Target, an aldoketomutase from Povalibacter: MHLQYVSFNVPDVERSCDFYIGLLGMSRQGSIDLGNGITETLLGCESAVSAPGAGIILMHDANRDKPYERGNAFSRIIFNVPDIAGMIERLQAAGVRVVKPPTQVESQNLVYALVKDPDGFLVELLESRRR

Starting nanobody: QVQLQESGGGLVQAGGSLRLSCAKSGRTVSPSAMGWFRQAPGKEREFVAAIYRYSGSINYADSVKGRFTILRDKGMNTAYLQMNSLEPEDTAVYYCAAVVPGPGGGGVETFWGQGTQVTVSS

Predicted complex (target, then binder):
């Protein structure tokens, strides 16, 4: 078995797509109309699809008028990226605030950075150095 | 290949206005985002404004809110920066940036213009 999707609610699907598709380079895999104004937008990484890669589902309720409570129990979404410096430069060029700049983790031979998505969800970018 | 060309810079007195333009050429695909940055002498490059493809939303730096307006054409091949109520502290080289989908749909790339000088005299 493999993890297929992580789903979370968003107030504005297109604003989330600006970040996940437009800046991170994810692909829209499709959408599902669940009825009663509820839709799912499926995002994935094309290069990771054949290697049982997880995707994201953006859940939207067109009838909801209250903000979502992000809470403090869910920590972050993590993307492994081939070029963290290039990714951070791209995000900064689009005006995304960098919460944590690319930082070496000595014990694990990796570099990570932290940003927020449009709704304040924490997103980790990491570049693993193996071998 | 994608190229960005800025225009509209120059010298202006404090309280004056300028409009910058940034034209994208090369690939026909629309940018995911276009934005403006500036770099004053002896300072780091700082964000000014951006506009996003999917939502059409706009983000401004706090220092320019209410004075600057970012605009785009329908295809987002040209972005504009209308700068009003200019102050000497707005003196900088202004750079255009674009995030553009790569060939084959597998990722995105960042492109920068060469910059245009804006000088605000007191």
């Amino acid at each position: 078995m493999h993890l297929q999707y992580v789903s979370f609610n968003v107030p504005d699907v297109e604003r989330s797509c600006d970040f996940y598709i437009g800046l991170l380079g994810m692909s829209r895999q499709g959408s599902i109309d669940l009825g009663n104004g509820i839709t799912e937008t499926l995002l994935g990484c094309e290069s990771a699809v054949s290697a049982p890669g997880a995707g994201i589902i953006l859940m939207h309720d067109a009838n909801r008028d209250k903000p979502y409570e992000r809470g403090n129990a869910f920590s972050r979404i993590i993307f492994n990226v081939p070029d963290i410096a290039g990714m951070i430069e791209r995000l900064q060029a689009a005006g995304v605030r960098v919460v944590k700049p690319p930082t070496q983790v000595e014990s694990q031979n990796l570099v990570y950075a932290l940003v927020k998505d449009p709704d304040g969800f924490l997103v980790e970018l990491l570049e693993s150095r193996r071998r | 290949q994608v190229q960005l060309q800025e225009s509209g810079g120059g010298l202006v007195q404090a309280g004056g206005s300028l409009r910058l333009s940034c034209a994208k050429s090369g690939r026909t695909v629309s940018p995911s985002a276009m934005g403006w940055f500036r770099q004053a002498p002896g300072k780091e490059r700082e964000f000014v404004a951006a506009i996003y493809r999917y939502s059409g939303s706009i983000n401004y730096a706090d220092s320019v809110k209410g004075r600057f307006t970012i605009l785009r054409d329908k295809g987002m091949n040209t972005a504009y920066l209308q700068m009003n109520s200019l102050e000497p502290e707005d003196t900088a080289v202004y750079y255009c940036a674009a995030v553009v989908p790569g060939p084959g749909g597998g990722g995105v790339e960042t492109f920068w213009g060469q910059g245009t000088q804006v000088t605000v005299s007191s």

The site comprised two helical stretches of the target, one from E14 to L23 and the other from R90 to A94, with the loop residue G95 just beyond. The nanobody's CDR1 and CDR2 lay mainly against the first, around the acidic D18, while CDR3 and framework residues F37, F47 and W112 covered the second. Numbering is sequential along each chain and follows no antibody scheme. All the complexes were modeled, and every outcome is a prediction drawn from them, not a measurement.

The first variant, Y54L in CDR2, scored above the starting design and became the reference, the design on which further substitutions were made. Leucine gave up the tyrosine's contact with target I21, but still lay against E14, C17 and D18 and kept the backbone hydrogen bond to D18. The ring was apparently dispensable, although the contacts do not explain the gain.

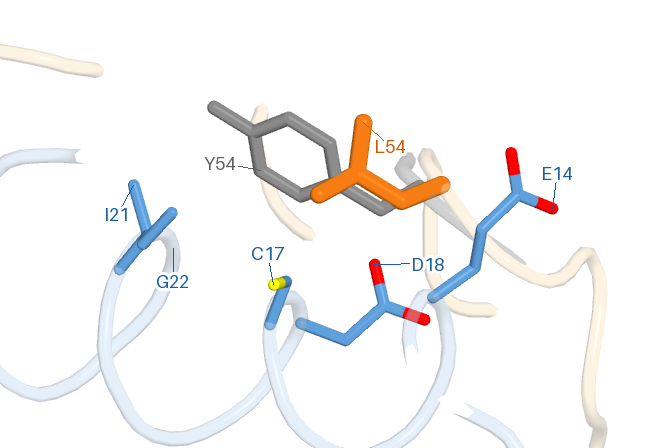
Y54L, with the old side chain in gray, the new one in orange, and target E14, C17, D18, I21 and G22 in blue. In every panel, a dashed line is a polar contact in that particular model; the text follows the consensus of the predictions, so the two can differ.

S32F+Y52K scored far below the reference. In CDR1, S32 had hydrogen-bonded to the backbone of target G22, while Y52 in CDR2 had spanned target D18 and A94 and bonded to the A94 backbone. The variant could not be placed reliably, and the effects of the two substitutions could not be separated.

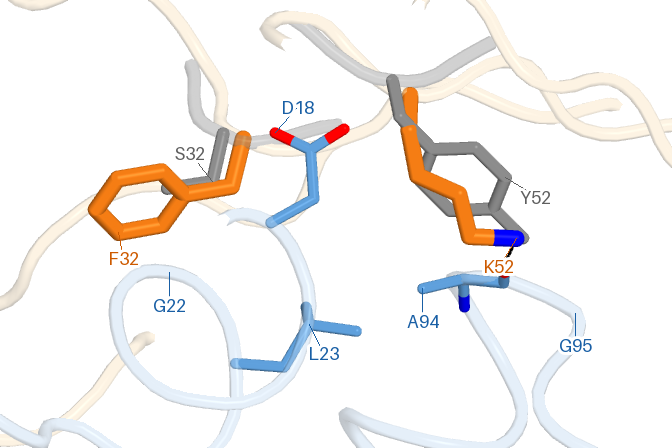
S32F+Y52K beside target D18, G22, L23, A94 and G95.

L54E also fell far below the reference. The backbone bond to target D18 survived, but the contact with C17 went, and the new carboxylate sat close to target E14. Repulsion from this acidic patch was the likely cost.

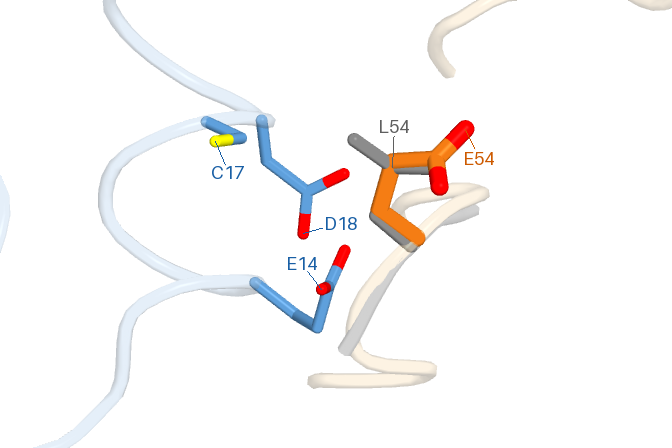
L54E beside target E14, C17 and D18.

Y52N+T110V, which altered CDR2 and CDR3, scored far below the reference. Asparagine bonded to the target's A94 backbone but lacked the ring's packing, and valine rested on target R90, which threonine had only grazed. The whole nanobody shifted, forming a salt bridge from its R45 to target E89 while S32 left target G22 and F47 left target G95. The new contacts evidently did not make up for the old.

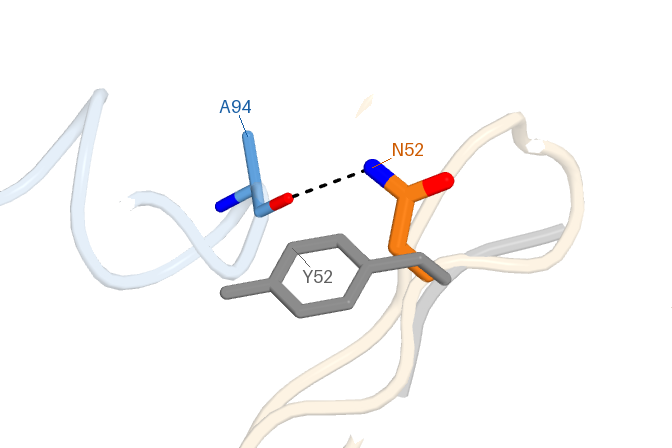
Y52N near target A94, with the earlier binder superimposed on the variant's pose.

With S32R alone, the nanobody scored far below the reference, and no dependable pose emerged. Serine had fitted closely against the backbone of target G22, so there was probably too little room for arginine, and perhaps for the earlier phenylalanine.

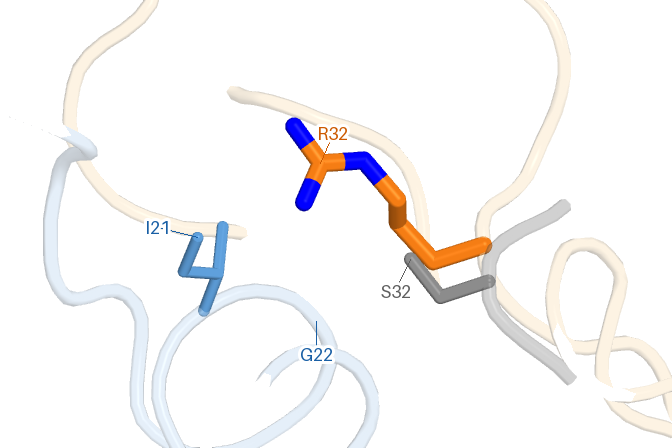
S32R beside target I21 and G22.

Y52N by itself came in far below the reference. Its placement was uncertain, leaving no new contacts to read, but this substitution clearly needed no help from T110V to do harm. A short polar side chain presumably could not replace the ring against target D18 and A94.

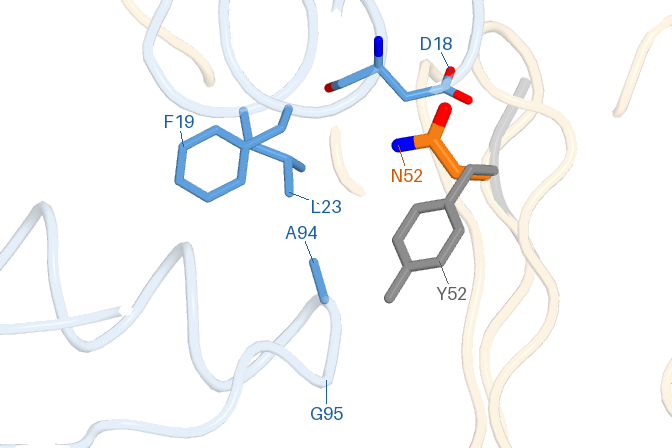
Y52N overlaid on the earlier design's pose, with target D18, F19, L23, A94 and G95.

Y52L scored above the reference and was carried forward with Y54L. Leucine lost the hydrogen bond to target A94 but packed against D18 and the nonpolar L23. Binder A50 and N59 took up contacts with target A94, and T110 reached target E89, though W112 left target A93. This suggested that nonpolar bulk at position 52 mattered more than its hydrogen bond.

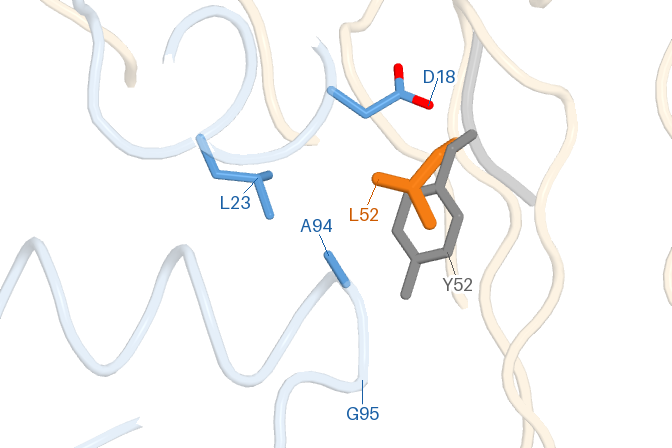
Y52L beside target D18, L23, A94 and G95.

V99A, in CDR3, scored below the new reference. Valine had touched both target L23 and R90, whereas alanine reached only R90, and binder T110 lost its contact with target E89. The shorter side chain probably left the space between the helices underfilled.

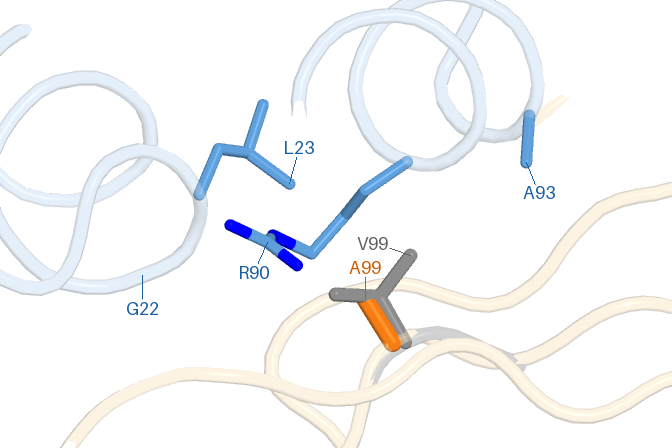
V99A beside target G22, L23, R90 and A93.

A50M+T110R landed far below the reference. Methionine extended alanine's contact with target A94 to A93, and arginine formed a salt bridge with target E89. Yet the surrounding contacts rearranged, and binder F37, F47 and L52 parted from target A93, G95 and L23, respectively. Added bulk may have disturbed the fit, though neither substitution was tested alone.

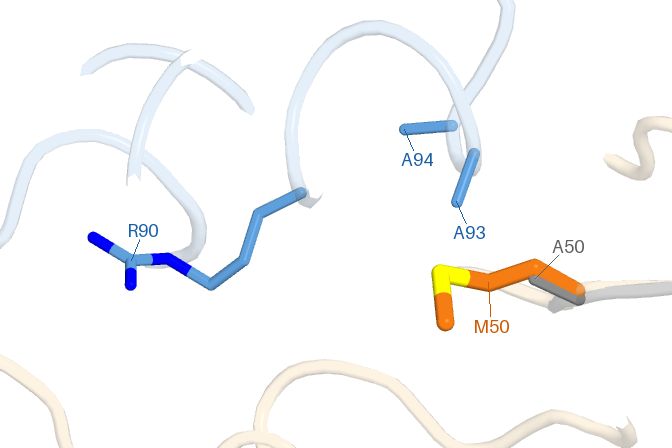
A50M near target R90, A93 and A94, with the earlier binder superimposed on the variant's pose.

L52R scored far below the reference. Arginine stayed against target D18 and bonded to the A94 backbone, but it lost L23, and binder N59 lost its own bond to A94. As with asparagine, a hydrogen bond seemed a poor exchange for nonpolar packing.

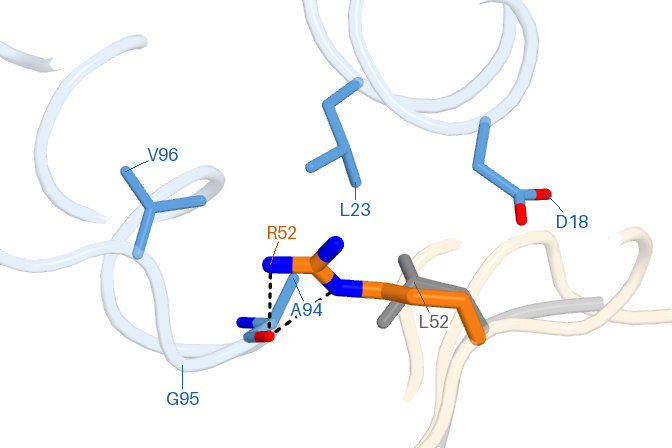
L52R beside target D18, L23, A94, G95 and V96.

The pair S55T+V108I scored far below the reference and gave no trustworthy pose. In CDR2, S55 had nestled against target E14 and R15, bonding to D18 through both backbone and side chain. In CDR3, V108 had lain against target R90 and made a backbone bond to it. Each substitution added only one carbon, and either could have been responsible.

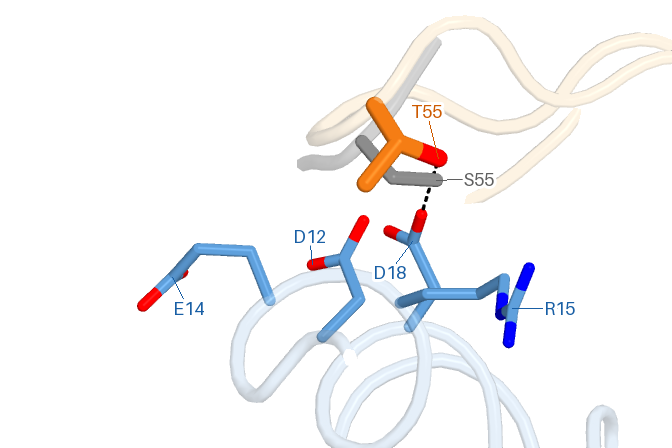
S55T beside target D12, E14, R15 and D18.

S55L likewise put the nanobody far below the reference, with its position on the target unresolved. Leucine removed the hydroxyl that had bonded to target D18 and added bulk beside E14 and R15, and both changes plausibly hurt.

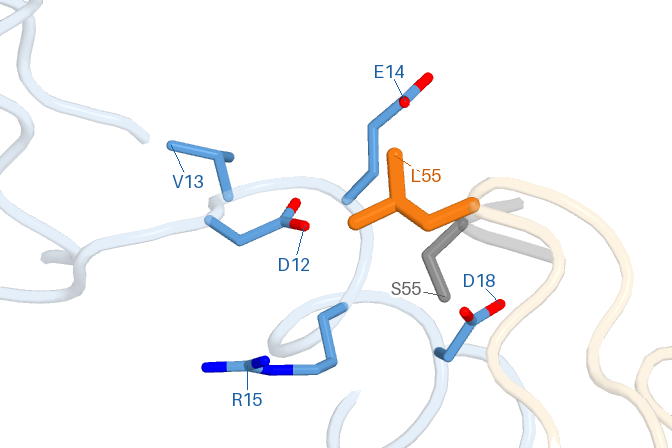
S55L overlaid on the earlier design's pose, with target D12, V13, E14, R15 and D18.

L52Y+V108P scored above the reference and replaced it. Tyrosine recovered its contacts with target A94 and W112 returned to target A93, while the contacts gained earlier by binder A50, N59 and T110 disappeared. Proline kept valine's packing and backbone bond with target R90 and also reached G25. This variant differed from the earlier Y54L reference only by V108P, so its advantage over that design belonged to proline, perhaps through the added contact or a stiffer CDR3.

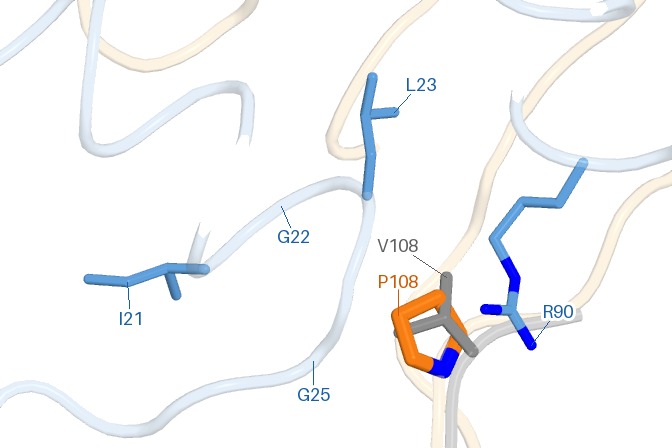
V108P beside target I21, G22, L23, G25 and R90.

L54D+S57G scored far below this reference. Aspartate kept the backbone bond to target D18 but lost leucine's packing and brought a negative charge close to that same residue. Binder S57 had only brushed target R15 and D18, and glycine made no lasting contact. A new bond from W112 to target E89 did not compensate. The resemblance to L54E pointed to repulsion, although S57G may have contributed.

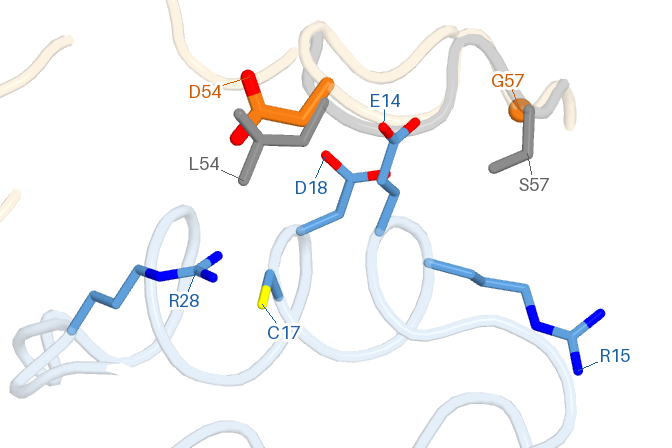
L54D+S57G beside target E14, R15, C17, D18 and R28.

S55D ended far below the reference, and its pose was too uncertain to interpret. It replaced a hydroxyl bonded to target D18 with a larger, charged group that both D18 and E14 would be expected to repel.

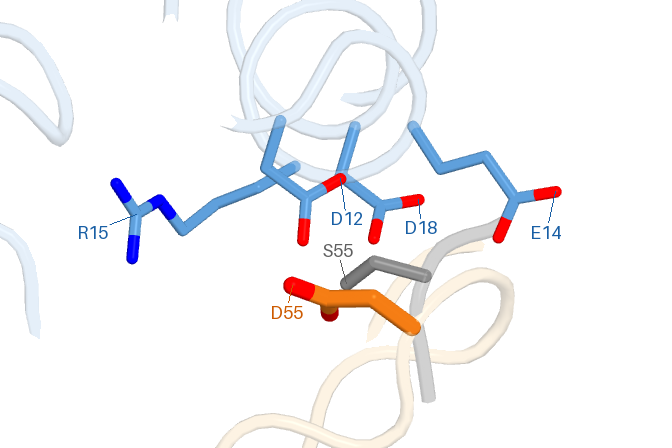
S55D beside target D12, E14, R15 and D18.

V99L scored far below the reference. Leucine kept target R90 but exchanged L23 for A93 and A94, while binder P108 moved its packing from target G25 and R90 to L23. Taken with V99A, this suggested a space sized for valine, since both the smaller and the larger residue lost touch with L23.

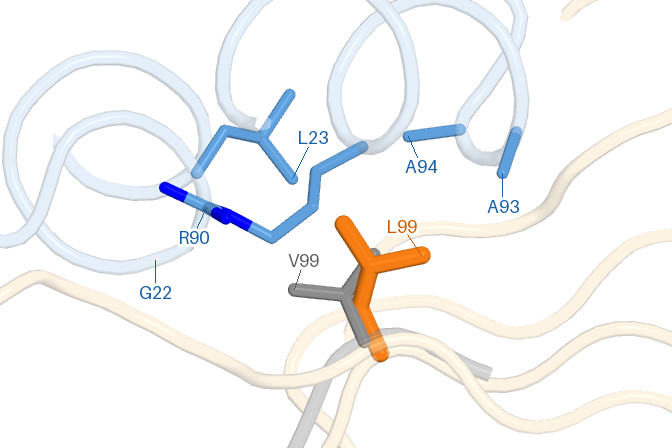
V99L beside target G22, L23, R90, A93 and A94.

The best design overall was Y54L+V108P, which scored far above the start and had a confidently predicted interface: QVQLQESGGGLVQAGGSLRLSCAKSGRTVSPSAMGWFRQAPGKEREFVAAIYRLSGSINYADSVKGRFTILRDKGMNTAYLQMNSLEPEDTAVYYCAAVVPGPGGGGPETFWGQGTQVTVSS

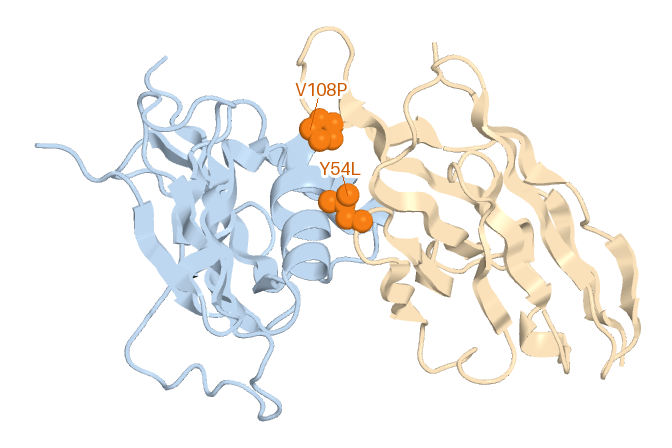
The final complex, with the target in pale blue, the nanobody in pale orange, and the side chains that differ from the start as orange spheres.

Against this target, the predictions favored a binder that held D18 with CDR2 and R90 with CDR3, while framework F37, F47 and W112 covered target Q92, A93 and G95. They favored small hydrogen-bonding serines at binder positions 32 and 55, facing target G22 and D18, and an uncharged leucine at 54 beside the acidic patch. Binder position 52 called for a sizable hydrophobic side chain, either tyrosine or leucine. Leucine did better alongside V108 but was never tried with P108. In CDR3, valine suited position 99 and proline suited 108.

The changes to avoid in the binder were acidic residues at 54 or 55, larger residues at 32 or 55, short polar or positively charged residues at 52, and a change of size at 99. New salt bridges or hydrogen bonds to target E89 did not rescue predicted binding in variants that had lost packing elsewhere.